Researcher: The target is a hemerythrin-like metal-binding domain protein from Alphaproteobacteria: MSYEGSFPHAWETGIAEIDDDHRHLFKTLNEFIATDGKSLVDDSHILDWFLAELMNHFEKEERIMEMHGYRAAGEHRDHHRYVFKQLVALKDKNLSPTELAHECQKALIRDLLVKDLPFKEFMQKRKAAG

The starting design is an 81-residue minibinder: MSAKALVKALAAGVPPSSDSEALIKLAQRLFRALVREINYLFARIRRAEENGDKKEYRKAKKEYEEAKRDKEIALRWLAAQ

The predicted pose of the binder on its target:
């Protein structure tokens, strides 16, 4: 069963560097959940993996948004900081690895994929004007 | 600055000062490196168990537990920024 086949096209920004990260995160979380954590050698590290990936992804995304003059880039960076802190706080909740993966998946959809849609629209308008 | 020196500074609760952005980026790089090292060390532990290599097991386990502690120090410091 391919876990990559369920990534909705509507969430693609059109920027490969961002979309590749989103697909990677989506695939890895779905695999982890579908296999009840067996897709990782040590399932207790799923949250740390997600946080490490997010640090790299947030840095790239923020740079790209600023580079293109996206006016809400600062607001988006502030949201990234908030999301990061909220995810770290999950370590204090005594959640199972699978429950943590579900929380990571909810954050991916709500806080990354959906929140990038205004940037997608911004980039589409720039292409139409050029 | 060595990774051990950085961990010690972060554990002490280094207050924000000039170059806070640089320190945050350094701590982020440290956290990402430790996550990778922990995965590698976990595999080393499992291999030592399979081979019956008690010396390698003890060494890898010690390094693994130390890396986990350092990772948590870096992560908690980052979350407080």
């Amino acid at each position: 069963m391919s876990y990559e086949g369920s990534f909705p096209h509507a969430w693609e920004t059109g920027i490969a560097e961002i979309d590749d990260d989103h697909r990677h995160l989506f695939k890895t979380l779905n695999e982890f959940i579908a296999t009840d954590g067996k897709s990782l050698v040590d399932d207790s590290h799923i949250l740390d993996w997600f946080l490490a990936e997010l640090m790299n992804h947030f840095e790239k995304e923020e740079r790209i948004m600023e580079m293109h003059g996206y006016r809400a880039a600062g607001e988006h960076r502030d949201h990234h900081r908030y999301v990061f802190k909220q995810l770290v706080a999950l370590k204090d909740k005594n959640l199972s690895p699978t429950e943590l993966a579900h929380e990571c998946q909810k954050a991916l959809i709500r806080d990354l994929l959906v929140k990038d849609l205004p940037f997608k629209e911004f980039m589409q308008k720039r292409k139409a004007a050029g | 600055m060595s990774a051990k020196a950085l961990v010690k500074a972060l554990a002490a609760g280094v207050p924000p000062s000039s170059d806070s952005e640089a320190l945050i980026k350094l701590a982020q790089r440290l956290f990402r490196a430790l996550v990778r090292e922990i995965n590698y060390l976990f595999a080393r532990i499992r291999r030592a168990e399979e081979n019956g290599d008690k010396k390698e097991y003890r060494k890898a386990k010690k390094e693994y537990e130390e890396a986990k502690r350092d990772k948590e120090i870096a992560l908690r410091w980052l979350a407080a920024q």

How does it sit?

Modeller: Its second and third helices lie against a mostly helical surface. Binder F31 and L75 cover a hydrophobic patch formed by the target's L51, A52, M55, F84 and V88, while binder K71, E72 and R76 form salt bridges with target D48, K91 and D92. These structures and all the binding effects are computed, not measured.

Researcher: Binder R32, on the second helix, rests on target A52 and M55. Which way does R32F shift affinity?

Modeller: Downward, in the prediction. Phenylalanine keeps A52 but loses M55, so a rigid ring probably fits less well than a flexible chain.

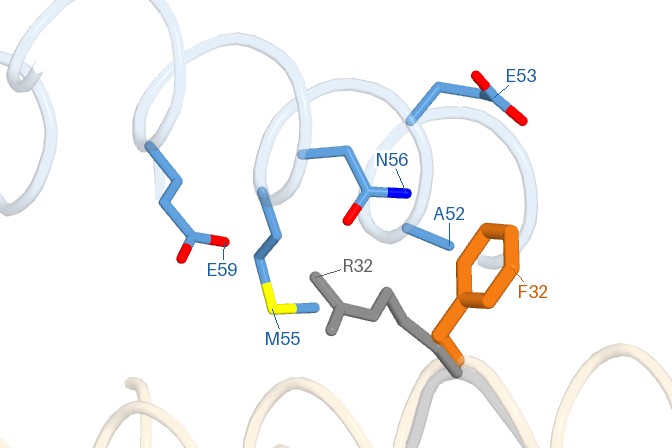
R32F near target A52 and M55, with the old side chain gray, the new one orange and target residues blue. Throughout, dashed lines are the polar contacts of just the one model drawn; the text follows the consensus of the predictions, so the two can differ.

Researcher: Further along, R46 only grazes target V41. Would R46Y disrupt binding?

Modeller: No, predicted binding improves, and this becomes the incumbent, the best design so far. The tyrosine lies against target L40, and binder R32 gains a hydrogen bond to target N56. Binder I38 and N39 add contacts too, so the benefit may be partly indirect.

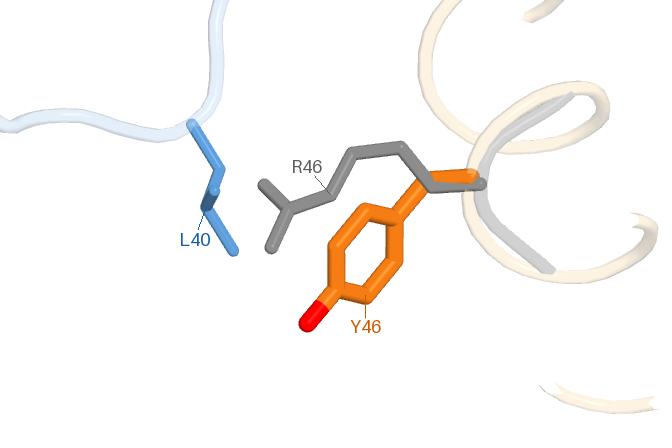
R46Y beside target L40, with the old binder laid onto the new pose.

Researcher: On the third helix, E72 leans on target K91 and forms a salt bridge with it. Is E72D harmful or helpful?

Modeller: Apparently neither, so the incumbent stays. The shorter aspartate hardly reaches K91, suggesting that this bridge contributes little.

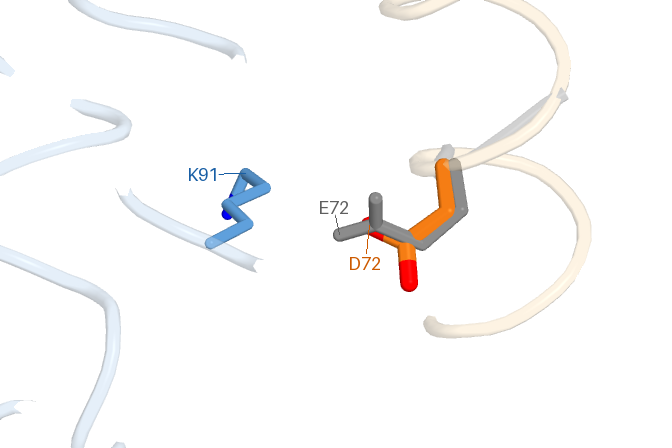
E72D beside target K91.

Researcher: F31 covers target D48, L51, A52 and M55, and F42 meets target L40, V41 and D42. How does F31L+F42W change binding?

Modeller: It severely erodes predicted binding, and no reliable pose emerges. Leucine may underfill the patch or tryptophan may crowd the loop, but their effects cannot be separated.

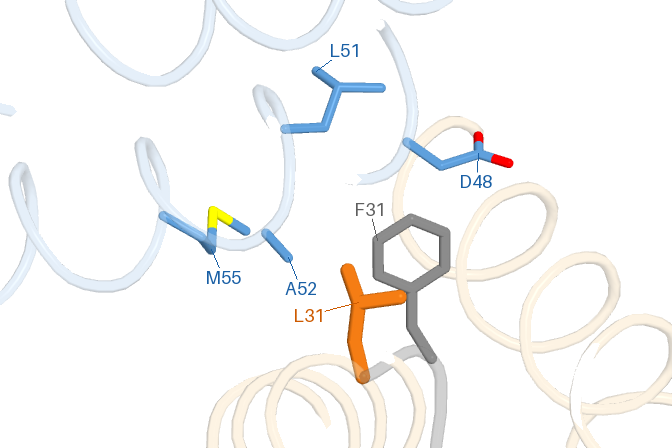
F31L with target D48, L51, A52 and M55.

Researcher: N39 hydrogen-bonds to target H45, and K68 brushes target D42. With N39Q+K68E, is binding predicted to drop?

Modeller: No, it stays about level, and neither substitution is kept. Q39 lets go of H45, while E68 takes up a hydrogen bond to it, though close to the target's negative D48. The gains and losses may cancel.

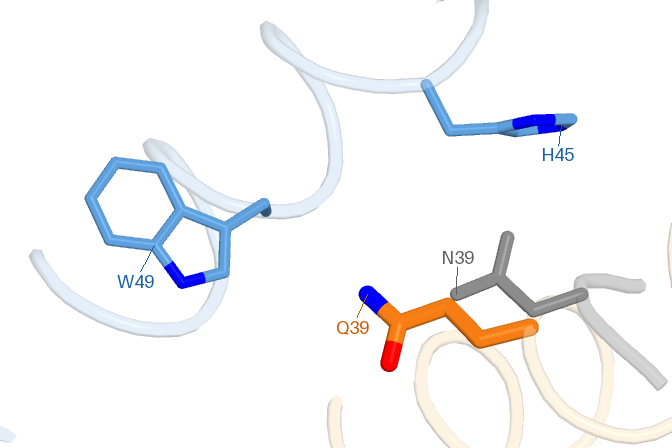
N39Q near target H45 and W49.

Researcher: R32 now touches target A52 and hydrogen-bonds to N56. Would R32T hold the target more firmly?

Modeller: No, less firmly, as modelled. Threonine makes only glancing contact with A52 and M55 and loses the N56 bond, probably because it is too short.

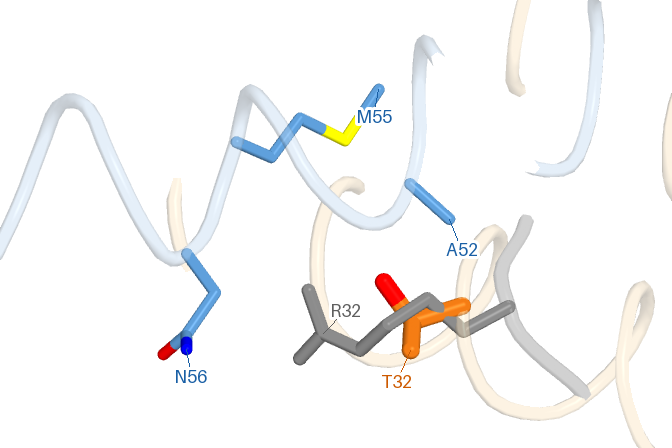
R32T with target A52, M55 and N56.

Researcher: On the second helix, V35 sits against target D48, and I38 against target D42. Where does V35A+I38Y move affinity?

Modeller: Sharply downward, by prediction. Y38 hydrogen-bonds to target H45, but A35 hardly touches the target, and binder F31 loses its contact with D48. Shrinking one side chain while enlarging its neighbour may unsettle the helix's fit.

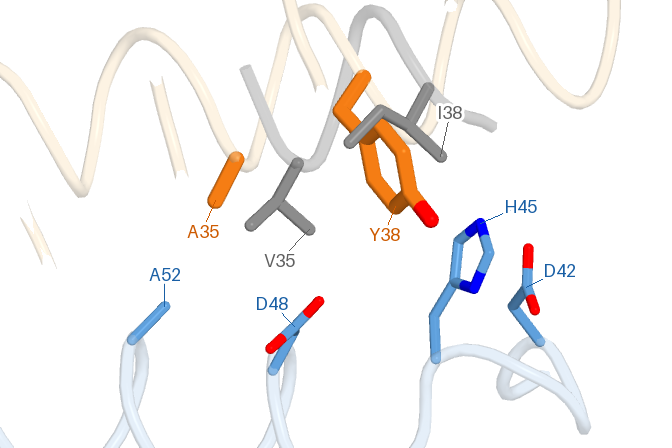
V35A+I38Y with target D42, H45, D48 and A52.

Researcher: F31 spans target D48, L51, A52 and M55, beside R32 on A52 and N56. Would F31Y+R32Q disrupt binding?

Modeller: No, it enhances predicted binding, and both join the incumbent. Y31 preserves the ring's packing and adds a hydrogen bond to D48. Q32 lies on A52 and M55 and hydrogen-bonds to N56 and the A52 backbone. Both plausibly suit a hydrophobic patch with a polar rim, though neither can take the credit alone.

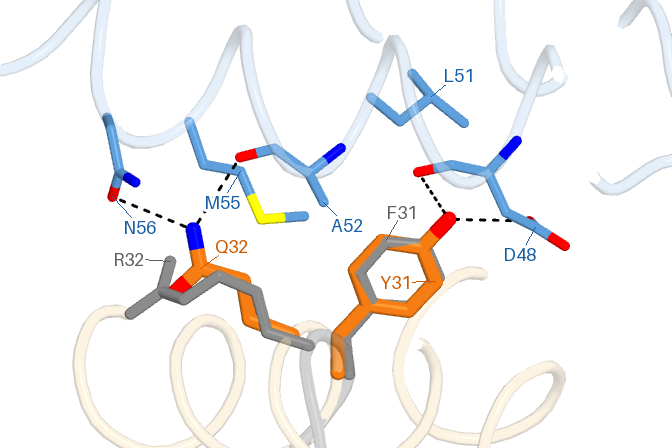
F31Y+R32Q with target D48, L51, A52, M55 and N56.

Researcher: K25 forms a salt bridge with target E59, and V35 touches target D48. Does K25R+V35Y help or harm?

Modeller: It apparently harms. R25 keeps the bridge, and Y35 reaches target H45, D48 and W49, but binder Y31 and K71 stop packing against D48. The new ring may crowd them away, although it is not tested alone.

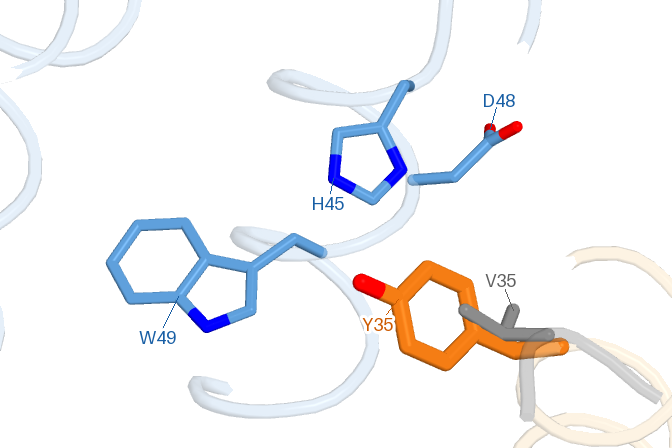
V35Y with target H45, D48 and W49.

Researcher: In the incumbent, Y64 on the third helix only skims target D42. What does Y64N do to binding?

Modeller: It weakens predicted binding. The binder adopts a different pose, with N64 faintly touching target E59. Tyrosine may help set the orientation, though its slight contact does not explain how.

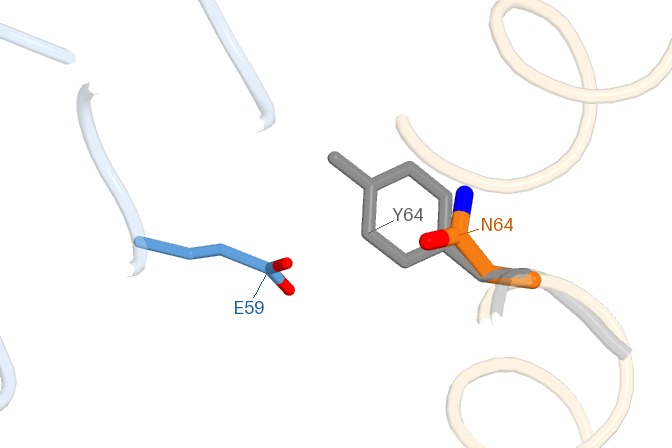
Y64N near target E59, with the old binder laid onto the new pose.

Researcher: Q32 contacts target A52, M55 and N56, while L75 nestles among target L51, F84, V88 and K91. Is Q32A+L75F predicted to lower binding?

Modeller: Yes, steeply, leaving no dependable pose. Alanine cannot make glutamine's side-chain hydrogen bonds, and phenylalanine may be too large for leucine's place. This pair alone cannot show which matters.

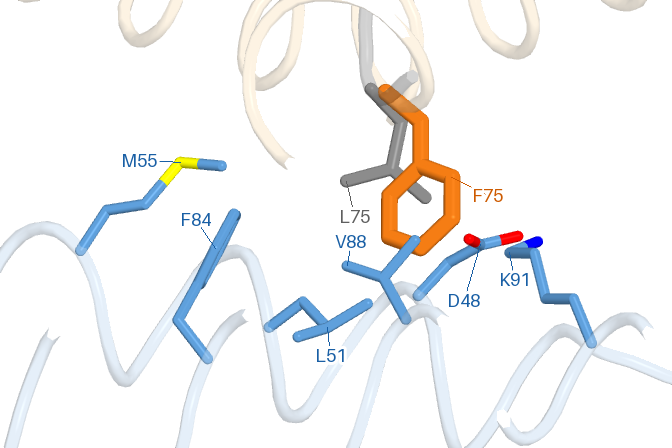
L75F near target L51, F84, V88 and K91, with the variant laid onto the earlier design's pose.

Researcher: R29, on the second helix, has no lasting target contact. Would R29Q give a firmer hold?

Modeller: No, the modelled hold is weaker. Glutamine has no lasting contact either, so the contacts do not explain this. Losing a positive charge facing an acidic surface is one possibility.

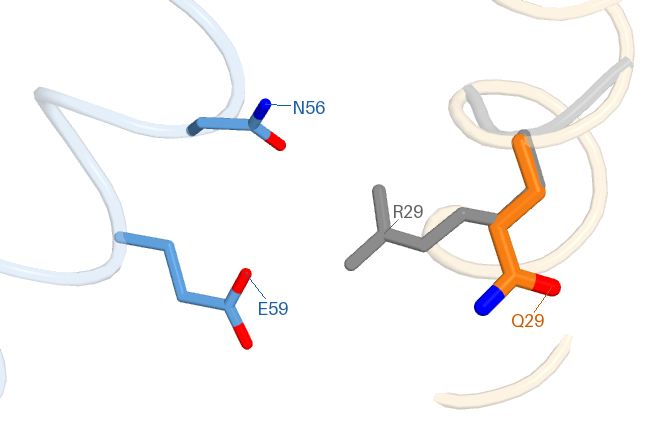
R29Q with target N56 and E59.

Researcher: Q28 rests on target M55, next to Q32 and its bonds to target A52 and N56. Which direction does Q28L+Q32F take affinity?

Modeller: Far downward in the prediction, with no trustworthy pose. Neither new side chain can replace those hydrogen bonds. That fits the earlier setback with phenylalanine at 32, though L28 may contribute.

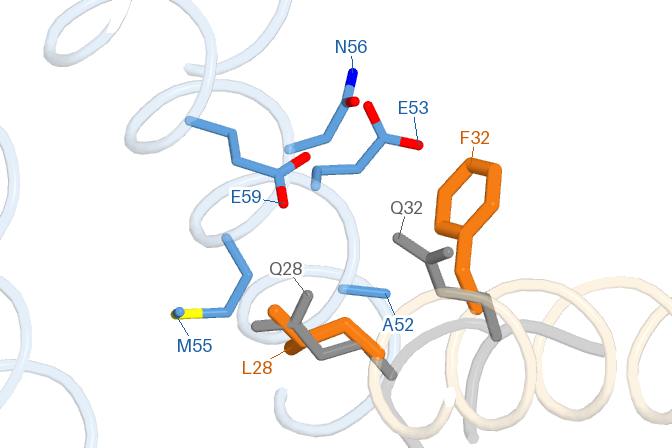
Q28L+Q32F with target A52, M55 and N56.

Researcher: Back to L75, among target L51, F84, V88 and K91. Would L75F alone disrupt binding?

Modeller: Yes, predicted binding collapses, again without a reliable pose. This substitution is therefore enough to account for the loss with Q32A+L75F. The site probably accommodates leucine but not a broader, rigid ring.

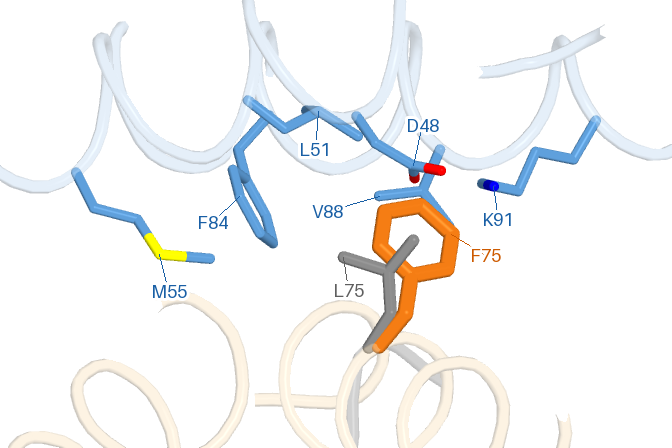
L75F alone near target L51, F84, V88 and K91, with the variant laid onto the earlier design's pose.

Researcher: Y46 now has no persistent target contact, and K71 forms salt bridges with target D42 and D48. Is Y46K+K71R harmful or helpful?

Modeller: Helpful, apparently, and both enter the incumbent. K46 makes no persistent contact, while R71 keeps the D48 bridge and packing but loses D42. Arginine's broad charged group may suit D48, or the added charge at 46 may suit the acidic surface. The contacts do not settle it.

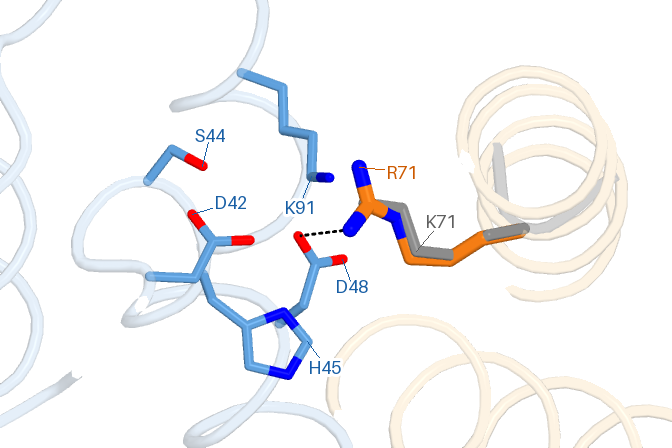
K71R with target D42, D48 and K91.

Researcher: I38 now lies against target H45. How does I38H affect binding?

Modeller: It leaves predicted binding about as is, so isoleucine stays. Histidine keeps the H45 contact and hydrogen-bonds to target D42, but binder R71 shifts its packing from target D48 to H45. That may be an even trade.

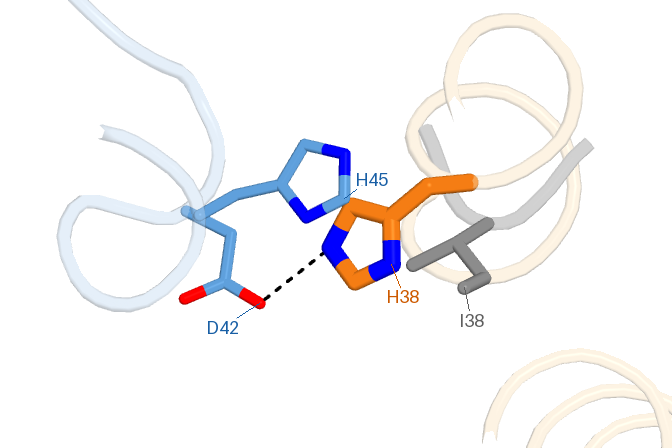
I38H with target D42 and H45.

Researcher: A79, near the end of the third helix, touches target V88. With A79R, is binding expected to drop?

Modeller: Yes, it is expected to drop. R79 keeps V88 and forms a salt bridge with target D92, but binder R76 loses its own bridge there. The two arginines probably compete for one partner.

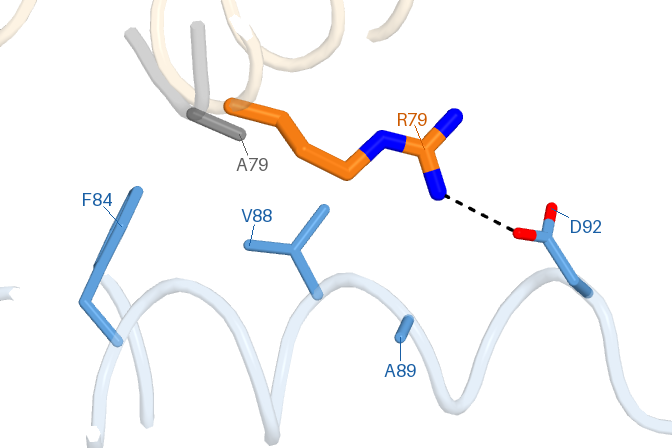
A79R with target V88 and D92.

Researcher: K25 still pairs with target E59. Would K25Q grip more firmly?

Modeller: No, about as firmly as before in the prediction, and lysine stays. Glutamine makes no stable contact, so this peripheral salt bridge seems dispensable.

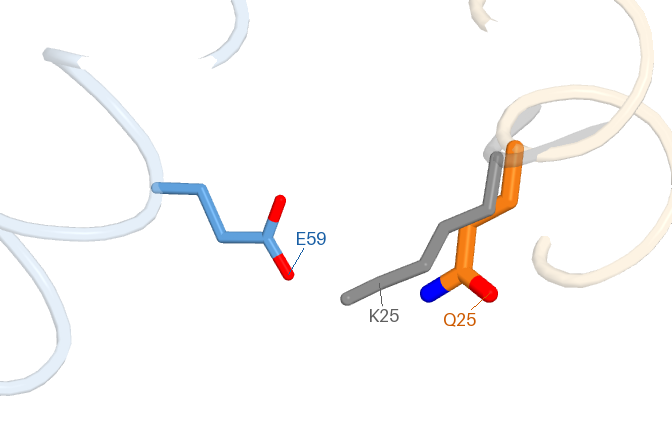
K25Q near target E59.

Researcher: Which design is best overall?

Modeller: The one carrying F31Y+R32Q+R46K+K71R, with position 46 having passed through tyrosine. It is predicted to bind far better than the start, with a confidently modelled interface: MSAKALVKALAAGVPPSSDSEALIKLAQRLYQALVREINYLFARIKRAEENGDKKEYRKAKKEYEEAKRDREIALRWLAAQ

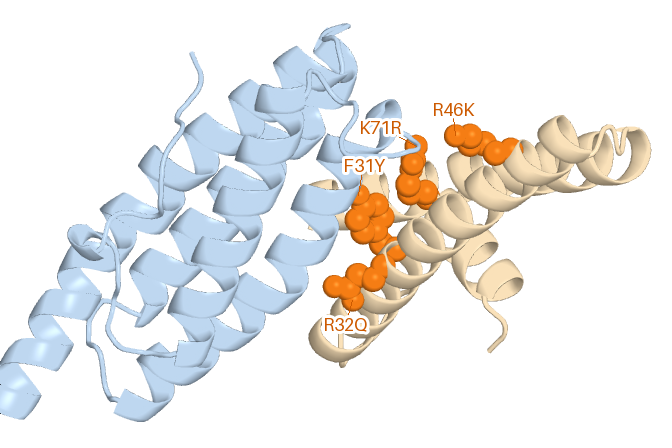
The final complex, with the target pale blue, the binder pale orange and side chains that differ from the start as orange spheres.

Researcher: What does this target want from a binder?

Modeller: The predictions favor close-fitting cover of its hydrophobic patch, with hydrogen bonds around the rim. On the binder, that means tyrosine at 31 over target L51, A52 and M55, bonding to D48, and glutamine at 32 reaching N56. It also means leucine at 75 against target L51, F84 and V88, a positive side chain at 71 for D48, and alanine at 79, leaving D92 to binder R76. They favor keeping R29 and Y64 too, for less obvious reasons.

Positions 25 and 72 tolerate losing their salt bridges, and 38 accepts histidine. The predictions argue against phenylalanine at 75 or 32, a short side chain at 32 and, less certainly, either enlarging or shrinking V35. A new contact seems to offer little when it displaces one a neighbour already makes.